# Changing a nanobody against protein-L-isoaspartate O-methyltransferase

The target is a bacterial protein-L-isoaspartate O-methyltransferase: MDYDRLVTHFEELDRSLFLEGEFKAYAEVDSALPIGYGQTISQPSLVLEMTRLLSPEEDSRVLEVGTGSGYQTALLAPFAKEVFTVERIRELSDQAQDRLEALGYGNIRFKVGDGSLGWPEEGPFDRIMVTAAAGRIPEELVDQMKEGGRMVIPVGPPSMQELLLVTKDLMGEVDVEAIENVRFVELKGKYGWR

The starting nanobody, numbered sequentially along its chain: QVQLVESGGGVVQPGRSLRLSCAASGSVPLIFLMGWYRQAPGKQRELVASIEIPGDITNYADSVKGRFTISRDNSKNTMYLQMNSLKPEDTAVYYCYAARLPPGAQSYADAEEYWGQGTQVTVSS

Here is the predicted structure of the unmutated complex.
Amino acid sequence: MDYDRLVTHFEELDRSLFLEGEFKAYAEVDSALPIGYGQTISQPSLVLEMTRLLSPEEDSRVLEVGTGSGYQTALLAPFAKEVFTVERIRELSDQAQDRLEALGYGNIRFKVGDGSLGWPEEGPFDRIMVTAAAGRIPEELVDQMKEGGRMVIPVGPPSMQELLLVTKDLMGEVDVEAIENVRFVELKGKYGWR
Amino acid sequence: QVQLVESGGGVVQPGRSLRLSCAASGSVPLIFLMGWYRQAPGKQRELVASIEIPGDITNYADSVKGRFTISRDNSKNTMYLQMNSLKPEDTAVYYCYAARLPPGAQSYADAEEYWGQGTQVTVSS
């Protein structure tokens, strides 16, 4: 991907458009911020790094697990052919959809559901971004990766997760690289911490 | 960095009402959750009610639903618990609770938790 173009879009993207009430005033703080329903908008520097690692291409079909506020979705959309985003919480999905449509993104598909199961009807995907922590790598997400695909996912216990880069080679063999320690909220569903 | 001060406790007869207040001071920006817990002698501290910011999303223990109401004022630094139809079983020390996301947080896993010193509520005839 064109990293200079990514950084330019990241710097132009107004995070306050993805926040509510008093938290709009903190849009410039490099922090996760509350968006309600036990969820956060992610720390901007982490969002940028995860997007860089995922490295979508102009023709990429991208799955995002955890739409949240739509902030990460807005960073992905200009760098992909199409973004398929899944959010468990209907209220968050509806808010994100309204924001992203108002901002003029035309290449985003929305689903309310258990994101740990992916979106098999629209799969497979060239890129998978997971923005909530799983207890282990979901098999359904790996199965929905194209050969040559990439997935960025936090995996580990509630106290500390590792941000993993998962790659599937042209022979279908899966490689996993740990990038850094992170602290995300739980990916609710089959692969959460139950 | 956040200090929580409760007020409004006291001794009341069954069926009466009390209103608890919790004033937050210090590093109050980025508080995302406030609530009330209570602890009766010999029992574990239990959640009574909470309010999530933004959206003022409330949650109540089953034992207090319909009788207690949590709210916060427009200052957003003060939270209230209106306790109606009080019962002897409501006798406890009531603690104000807040959770805050510090700068640089990646998620609620980085949250800082704060507690007040408690205010006694006694319901007896």

All structures and binding changes here are computed predictions, not lab measurements.

## 1. I53F+Y108G

Seemingly, the I53F+Y108G mutant has a higher predicted affinity than the starting nanobody. In CDR2, phenylalanine keeps isoleucine's contact with target F23. In CDR3, Y108 lay against target P34, G38, Q39 and T40, whereas glycine makes a backbone hydrogen bond to T40.

Binder G104 and Q106 also gain hydrogen bonds to target Q43, and binder A109 reaches target F184. Removing the ring may let the loop settle closer, though neither change is tested alone. This mutant becomes the reference.

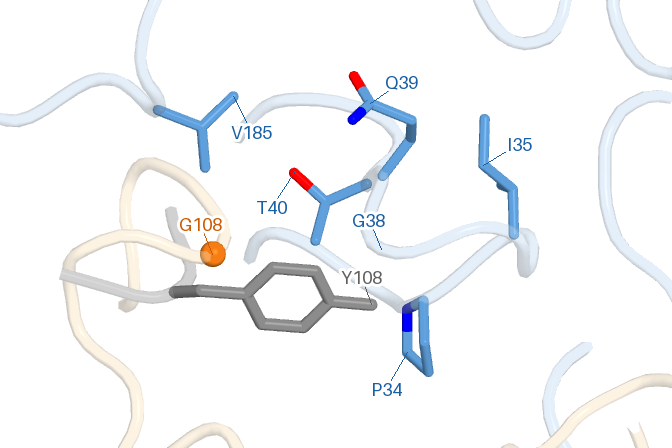
Y108G beside target P34, G38, Q39 and T40, with the old side chain gray, the new one orange and target residues blue. Throughout, dashed lines are the polar contacts of just the one model drawn; the text counts only contacts that most of the models share.

## 2. I31P+S107R

With I31P+S107R, the binder is expected to bind far less tightly. In the reference, CDR1's I31 grazes target F23, and CDR3's S107 hydrogen-bonds to the backbone of target R183. The mutant has no reliable pose, so its contacts offer no explanation. Proline might distort CDR1, or arginine might be crowded and repelled near R183.

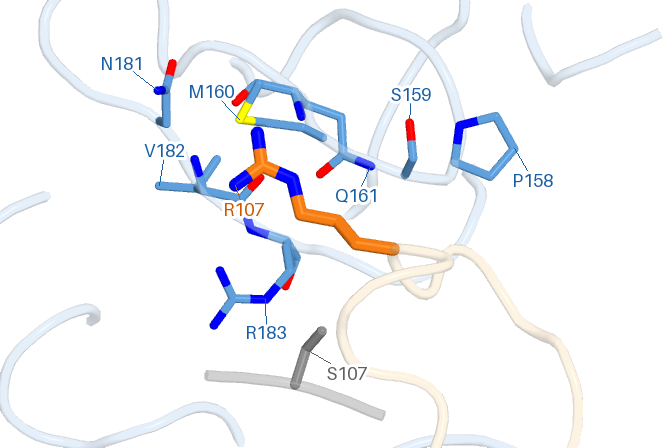
S107R, overlaid on the reference pose, near target N181, V182 and R183.

## 3. L101H+P103L

One would expect the L101H+P103L mutant to bind much more weakly than the reference. Histidine keeps leucine's contacts with target L33 and P34 and adds a hydrogen bond to the target's A32 backbone. Its CDR3 neighbor L103 meets target V29, where proline only brushed target S31.

The pose shifts, however, separating binder F53 from target F23, framework R72 from target E22, and binder G104 from target Q43. A polar ring may be a poor match for the hydrophobic L33–P34 patch.

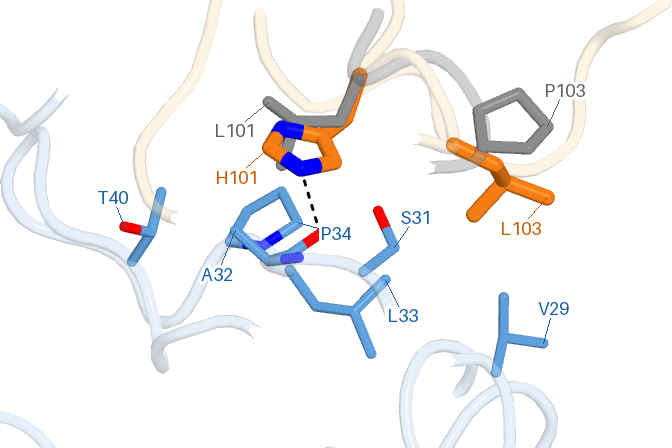
L101H+P103L with target V29, S31, A32, L33 and P34.

## 4. F53K+P103L

Incorporating F53K+P103L is predicted to boost affinity. Lysine keeps phenylalanine's contact with target F23 and forms a salt bridge with target E22, which framework R72 gives up. Its hydrocarbon stem and charged tip plausibly suit this helix, where an aromatic residue adjoins an acidic one.

Binder L103 only skims target Y26, V29 and S31. Its presence here points to L101H as the likelier problem in mutant 3. Both changes carry forward into the new reference.

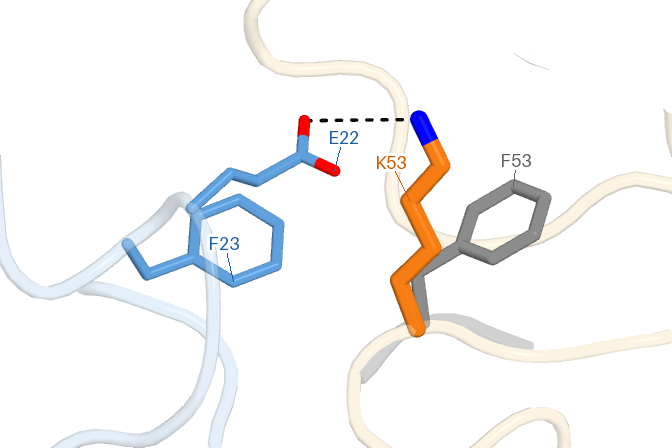
F53K beside target E22 and F23.

## 5. P54D+G104I

P54D+G104I is predicted to strongly destabilize the complex, and no dependable pose emerges. In the reference, CDR2's P54 nestles among target E20, F23, P34 and I35, while the backbone of CDR3's G104 hydrogen-bonds to target S31 and Q43. Aspartate would bring negative charge to a largely hydrophobic site beside E20, and isoleucine may not fit where glycine does.

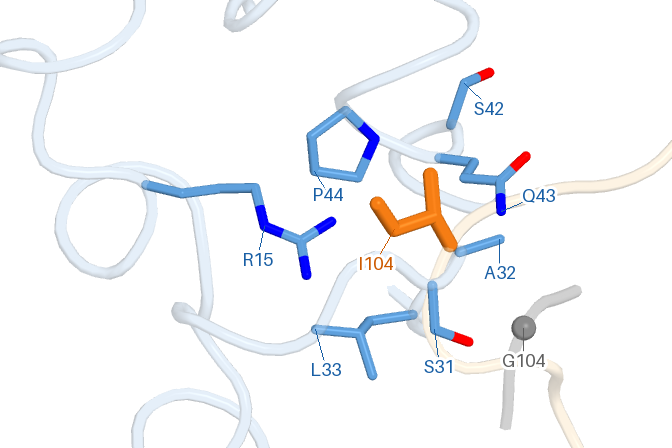
G104I, overlaid on the reference pose, near target S31, A32 and Q43.

## 6. I57F+A105Q

The I57F+A105Q mutant is classed as strongly affinity-reducing in the prediction. CDR2's I57 rested on target G36 and Y37, but phenylalanine finds no lasting contact. Q105 keeps alanine's backbone hydrogen bond to target S31 and loses the one to target A32.

Binder G104 and Q106 also lose hydrogen bonds to target Q43, as does Q106 to target R183. New contacts, including binder F32 with target L187, apparently cannot compensate.

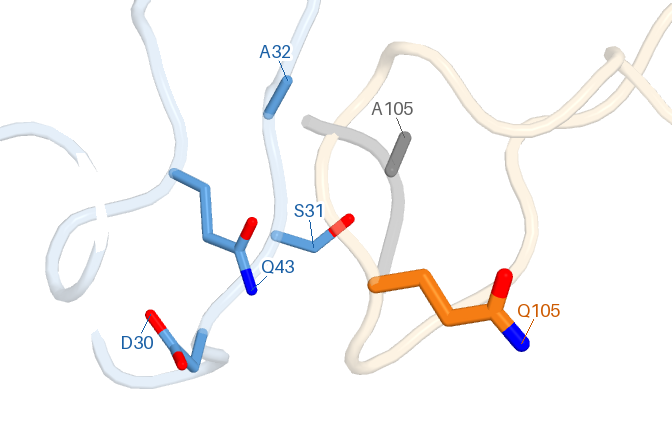
A105Q with target D30, S31, A32 and Q43.

## 7. L30F+P54I

The modelled affinity of L30F+P54I appears lower than the reference's. Both new side chains keep the old contacts. In CDR1, F30 adds target L33 to F23 and Y26, and in CDR2, I54 adds target G36. The contacts don't explain the decline, though proline's rigidity may help shape CDR2.

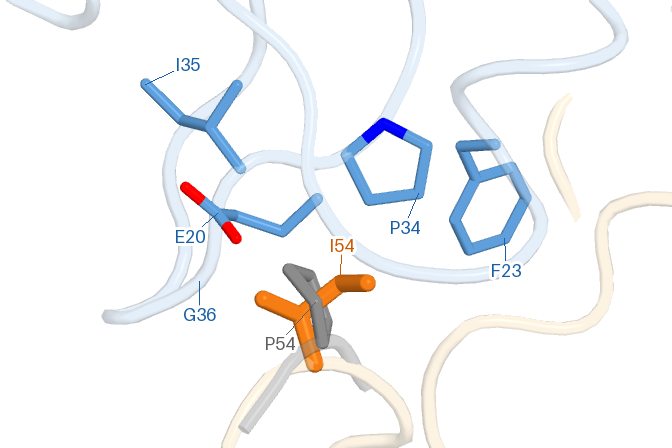
P54I among target E20, F23, P34, I35 and G36.

## 8. K53F+Q106S

With K53F+Q106S, weaker binding is expected. Phenylalanine still touches target F23, but the salt bridge to target E22 passes from binder position 53 back to framework R72. In CDR3, serine keeps the backbone hydrogen bond to target Q43. It seems too short to reproduce glutamine's contacts with target L46 and V182 or its hydrogen bond to the target's R183 backbone. Either change could account for the decline.

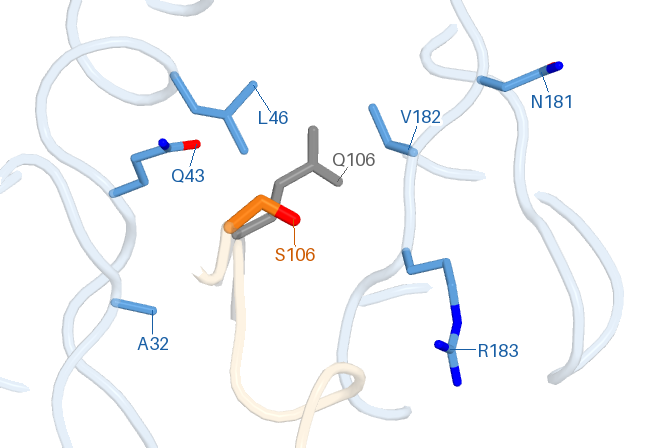
Q106S with target Q43, L46, V182 and R183.

## 9. F32L+P54W

One would expect F32L+P54W to bind far more weakly, and the mutant cannot be placed with confidence. In the reference, binder F32 and P54 both lean on target P34. Leucine removes an aromatic face that suits proline, while tryptophan may overfill the space around position 54.

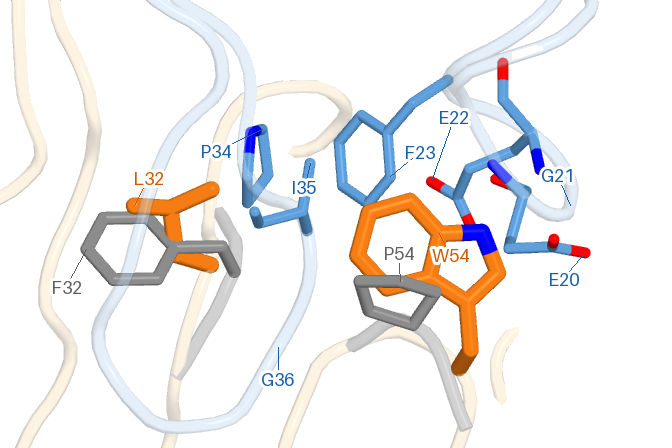
F32L+P54W, overlaid on the reference pose, near target E20, F23, P34 and I35.

## 10. E52Y+G108S

Incorporating E52Y+G108S should sharply reduce predicted affinity. CDR2's E52 lies along target G36 and Y37 and hydrogen-bonds to the backbone of Y37 and G38. Tyrosine merely rests against G38, suggesting that it cannot replace the carboxylate.

Binder S108 trades glycine's hydrogen bond to target T40 for one to the G38 backbone. Binder Q106 also loses its backbone bond with target Q43.

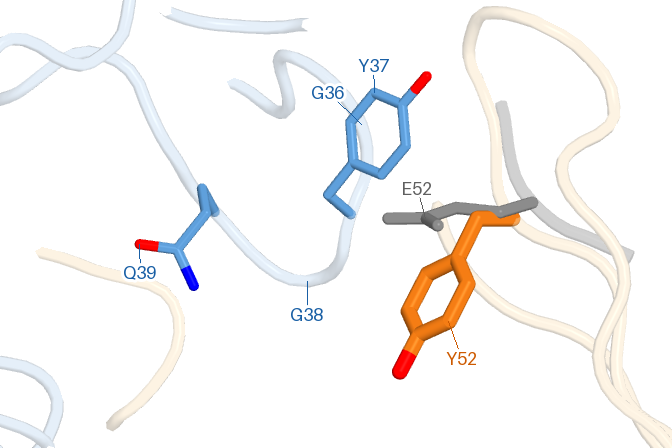
E52Y beside target G36, Y37, G38 and Q39.

## 11. P29W+G104Q

In the model, P29W+G104Q greatly destabilizes the complex. Tryptophan in CDR1 makes fuller contact with target Y26 than proline did. Binder Q104, however, keeps only the backbone hydrogen bond to target S31, losing Q43. A side chain here may hold CDR3 away from the target.

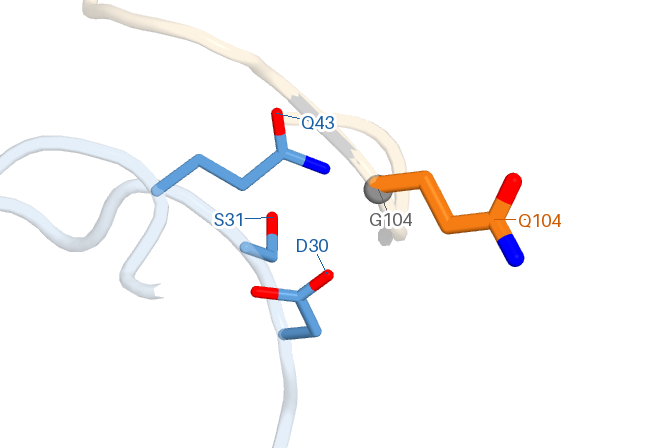
G104Q near target D30, S31 and Q43.

## 12. E52H+G104N

The prediction classes E52H+G104N as strongly affinity-reducing. Histidine just grazes target G38, without glutamate's hydrogen bonds. Asparagine, like glutamine before it, holds target S31 but loses Q43. Binder L103 gains contacts with target V29 and S31, which seemingly cannot offset these losses.

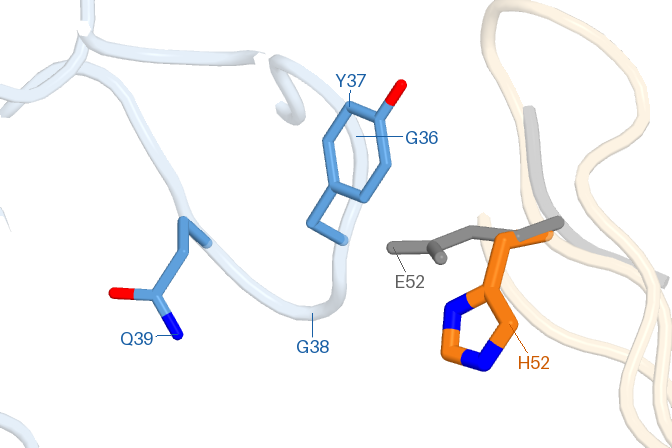
E52H beside target G36, Y37, G38 and Q39.

## 13. E52T+L103Y

The E52T+L103Y mutant's computed affinity seems far below the reference's, with no trustworthy pose to inspect. Threonine is probably too short to reach the target's Y37–G38 backbone as glutamate does. Tyrosine replaces a leucine that only skimmed the target, and its contribution is unclear.

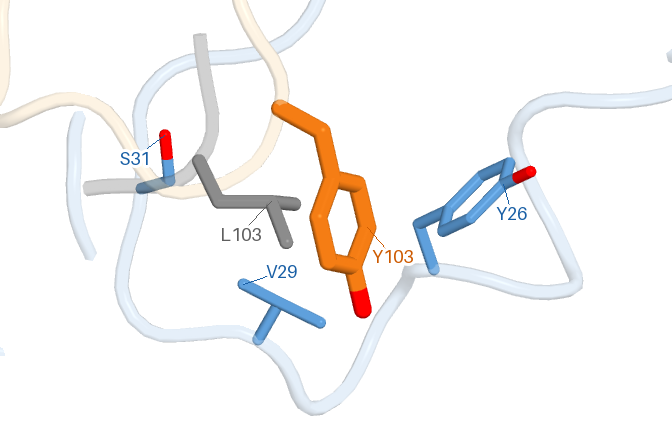
L103Y with target Y26, V29 and S31.

## 14. F32W+G104E

With F32W+G104E, the binder is expected to bind much less tightly. Tryptophan keeps phenylalanine's contact with target P34 and adds L187, but E104 has no stable contact in place of glycine's hydrogen bonds. The pose shifts, and binder P102 and A105 lose their backbone bonds to the target's S31–A32 segment. This again suggests that position 104 has little room for a side chain.

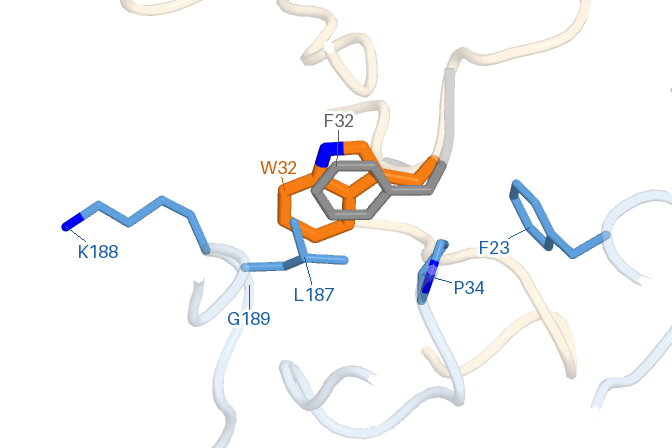
F32W near target F23, P34 and L187.

## 15. P102M+A109L

One would expect P102M+A109L to bind about as tightly as the reference. Methionine gives up proline's backbone hydrogen bond to target S31. Leucine moves from alanine's partners, target R183 and F184, to L33, P34 and T40, while binder L101 leaves L33 and P34. One leucine may simply be standing in for another. The reference stays unchanged.

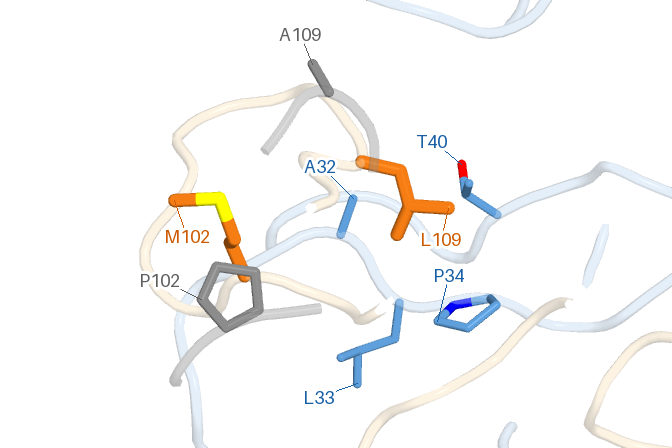
A109L+P102M, with the old binder overlaid on the new pose, near target A32, L33, P34 and T40.

## 16. L30M+P54W

Incorporating L30M+P54W is predicted to cut affinity sharply. Methionine keeps target Y26 but swaps F23 for L33. Tryptophan loses proline's contact with target P34 and spreads onto G36 and Y37. As in mutant 9, its bulk may be the trouble, though it is never tested alone.

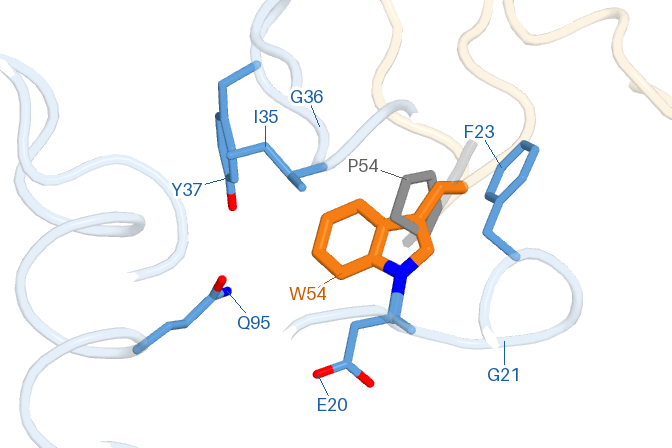
P54W among target E20, F23, I35, G36 and Y37.

## 17. E52D+S107T

E52D+S107T is computed to destabilize the complex severely. Aspartate keeps glutamate's charge and its hydrogen bond to the target's Y37 backbone, but loses the one to G38. Binder P54 and I57 also lose touch with target E20 and G36, respectively.

Threonine keeps serine's hydrogen bond to target R183, adds a backbone bond there and touches target F184. That makes the shorter reach at position 52 the likelier cause.

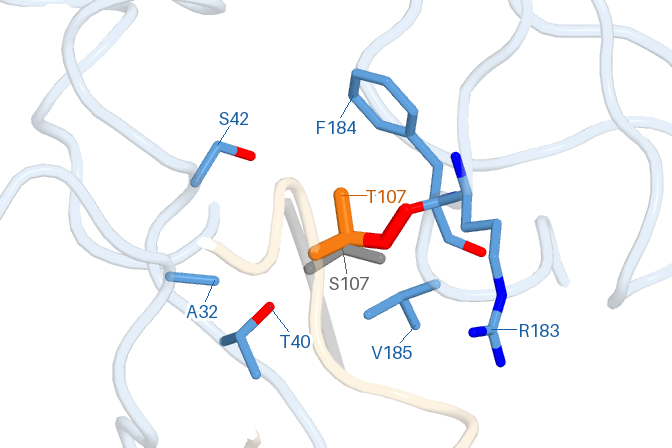
S107T near target T40, R183, F184 and V185.

## What this target wants

The best design is mutant 4, which carries I53K+P103L+Y108G relative to the start. It has a confidently modelled interface and far stronger predicted binding than the starting nanobody.

Its sequence: QVQLVESGGGVVQPGRSLRLSCAASGSVPLIFLMGWYRQAPGKQRELVASIEKPGDITNYADSVKGRFTISRDNSKNTMYLQMNSLKPEDTAVYYCYAARLPLGAQSGADAEEYWGQGTQVTVSS

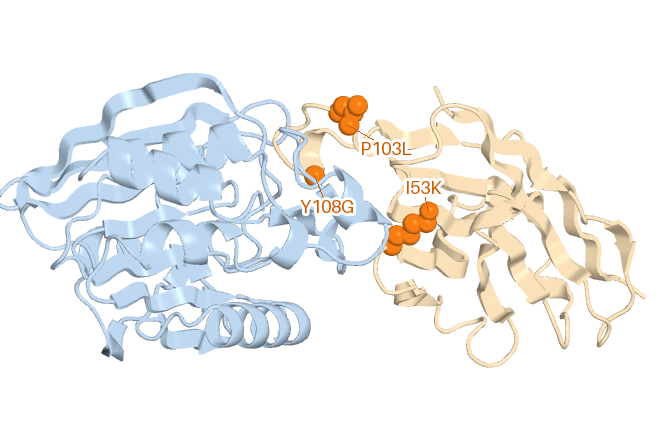
The final complex, with the target pale blue, the binder pale orange and the side chains that differ from the start as orange spheres.

Because changes came in pairs, preferences at single positions are inferences. In CDR2, the predictions favor glutamate at 52 to reach the target's Y37–G38 backbone, lysine at 53 against target E22 and F23, and compact proline at 54. Hydrophobic side chains cover the nearby surface: binder L30 on target F23 and Y26, binder F32 and L101 around target P34, and binder I57 on target G36 and Y37.

In CDR3, they favor glycine at 104 and 108 and small residues at 105 and 107, in a loop that hydrogen-bonds to target S31, A32, T40, Q43 and R183. Binder Q106 supplies the length to reach target L46 and V182, and binder D110, never varied, forms a salt bridge with target R183. Positions 102, 103 and 109 appear more forgiving.

The predictions argue against replacing binder E52 or P54, adding a side chain at 104, or putting histidine at 101. Extra contacts from larger residues repeatedly fail to improve predicted binding when the existing hydrogen bonds are lost.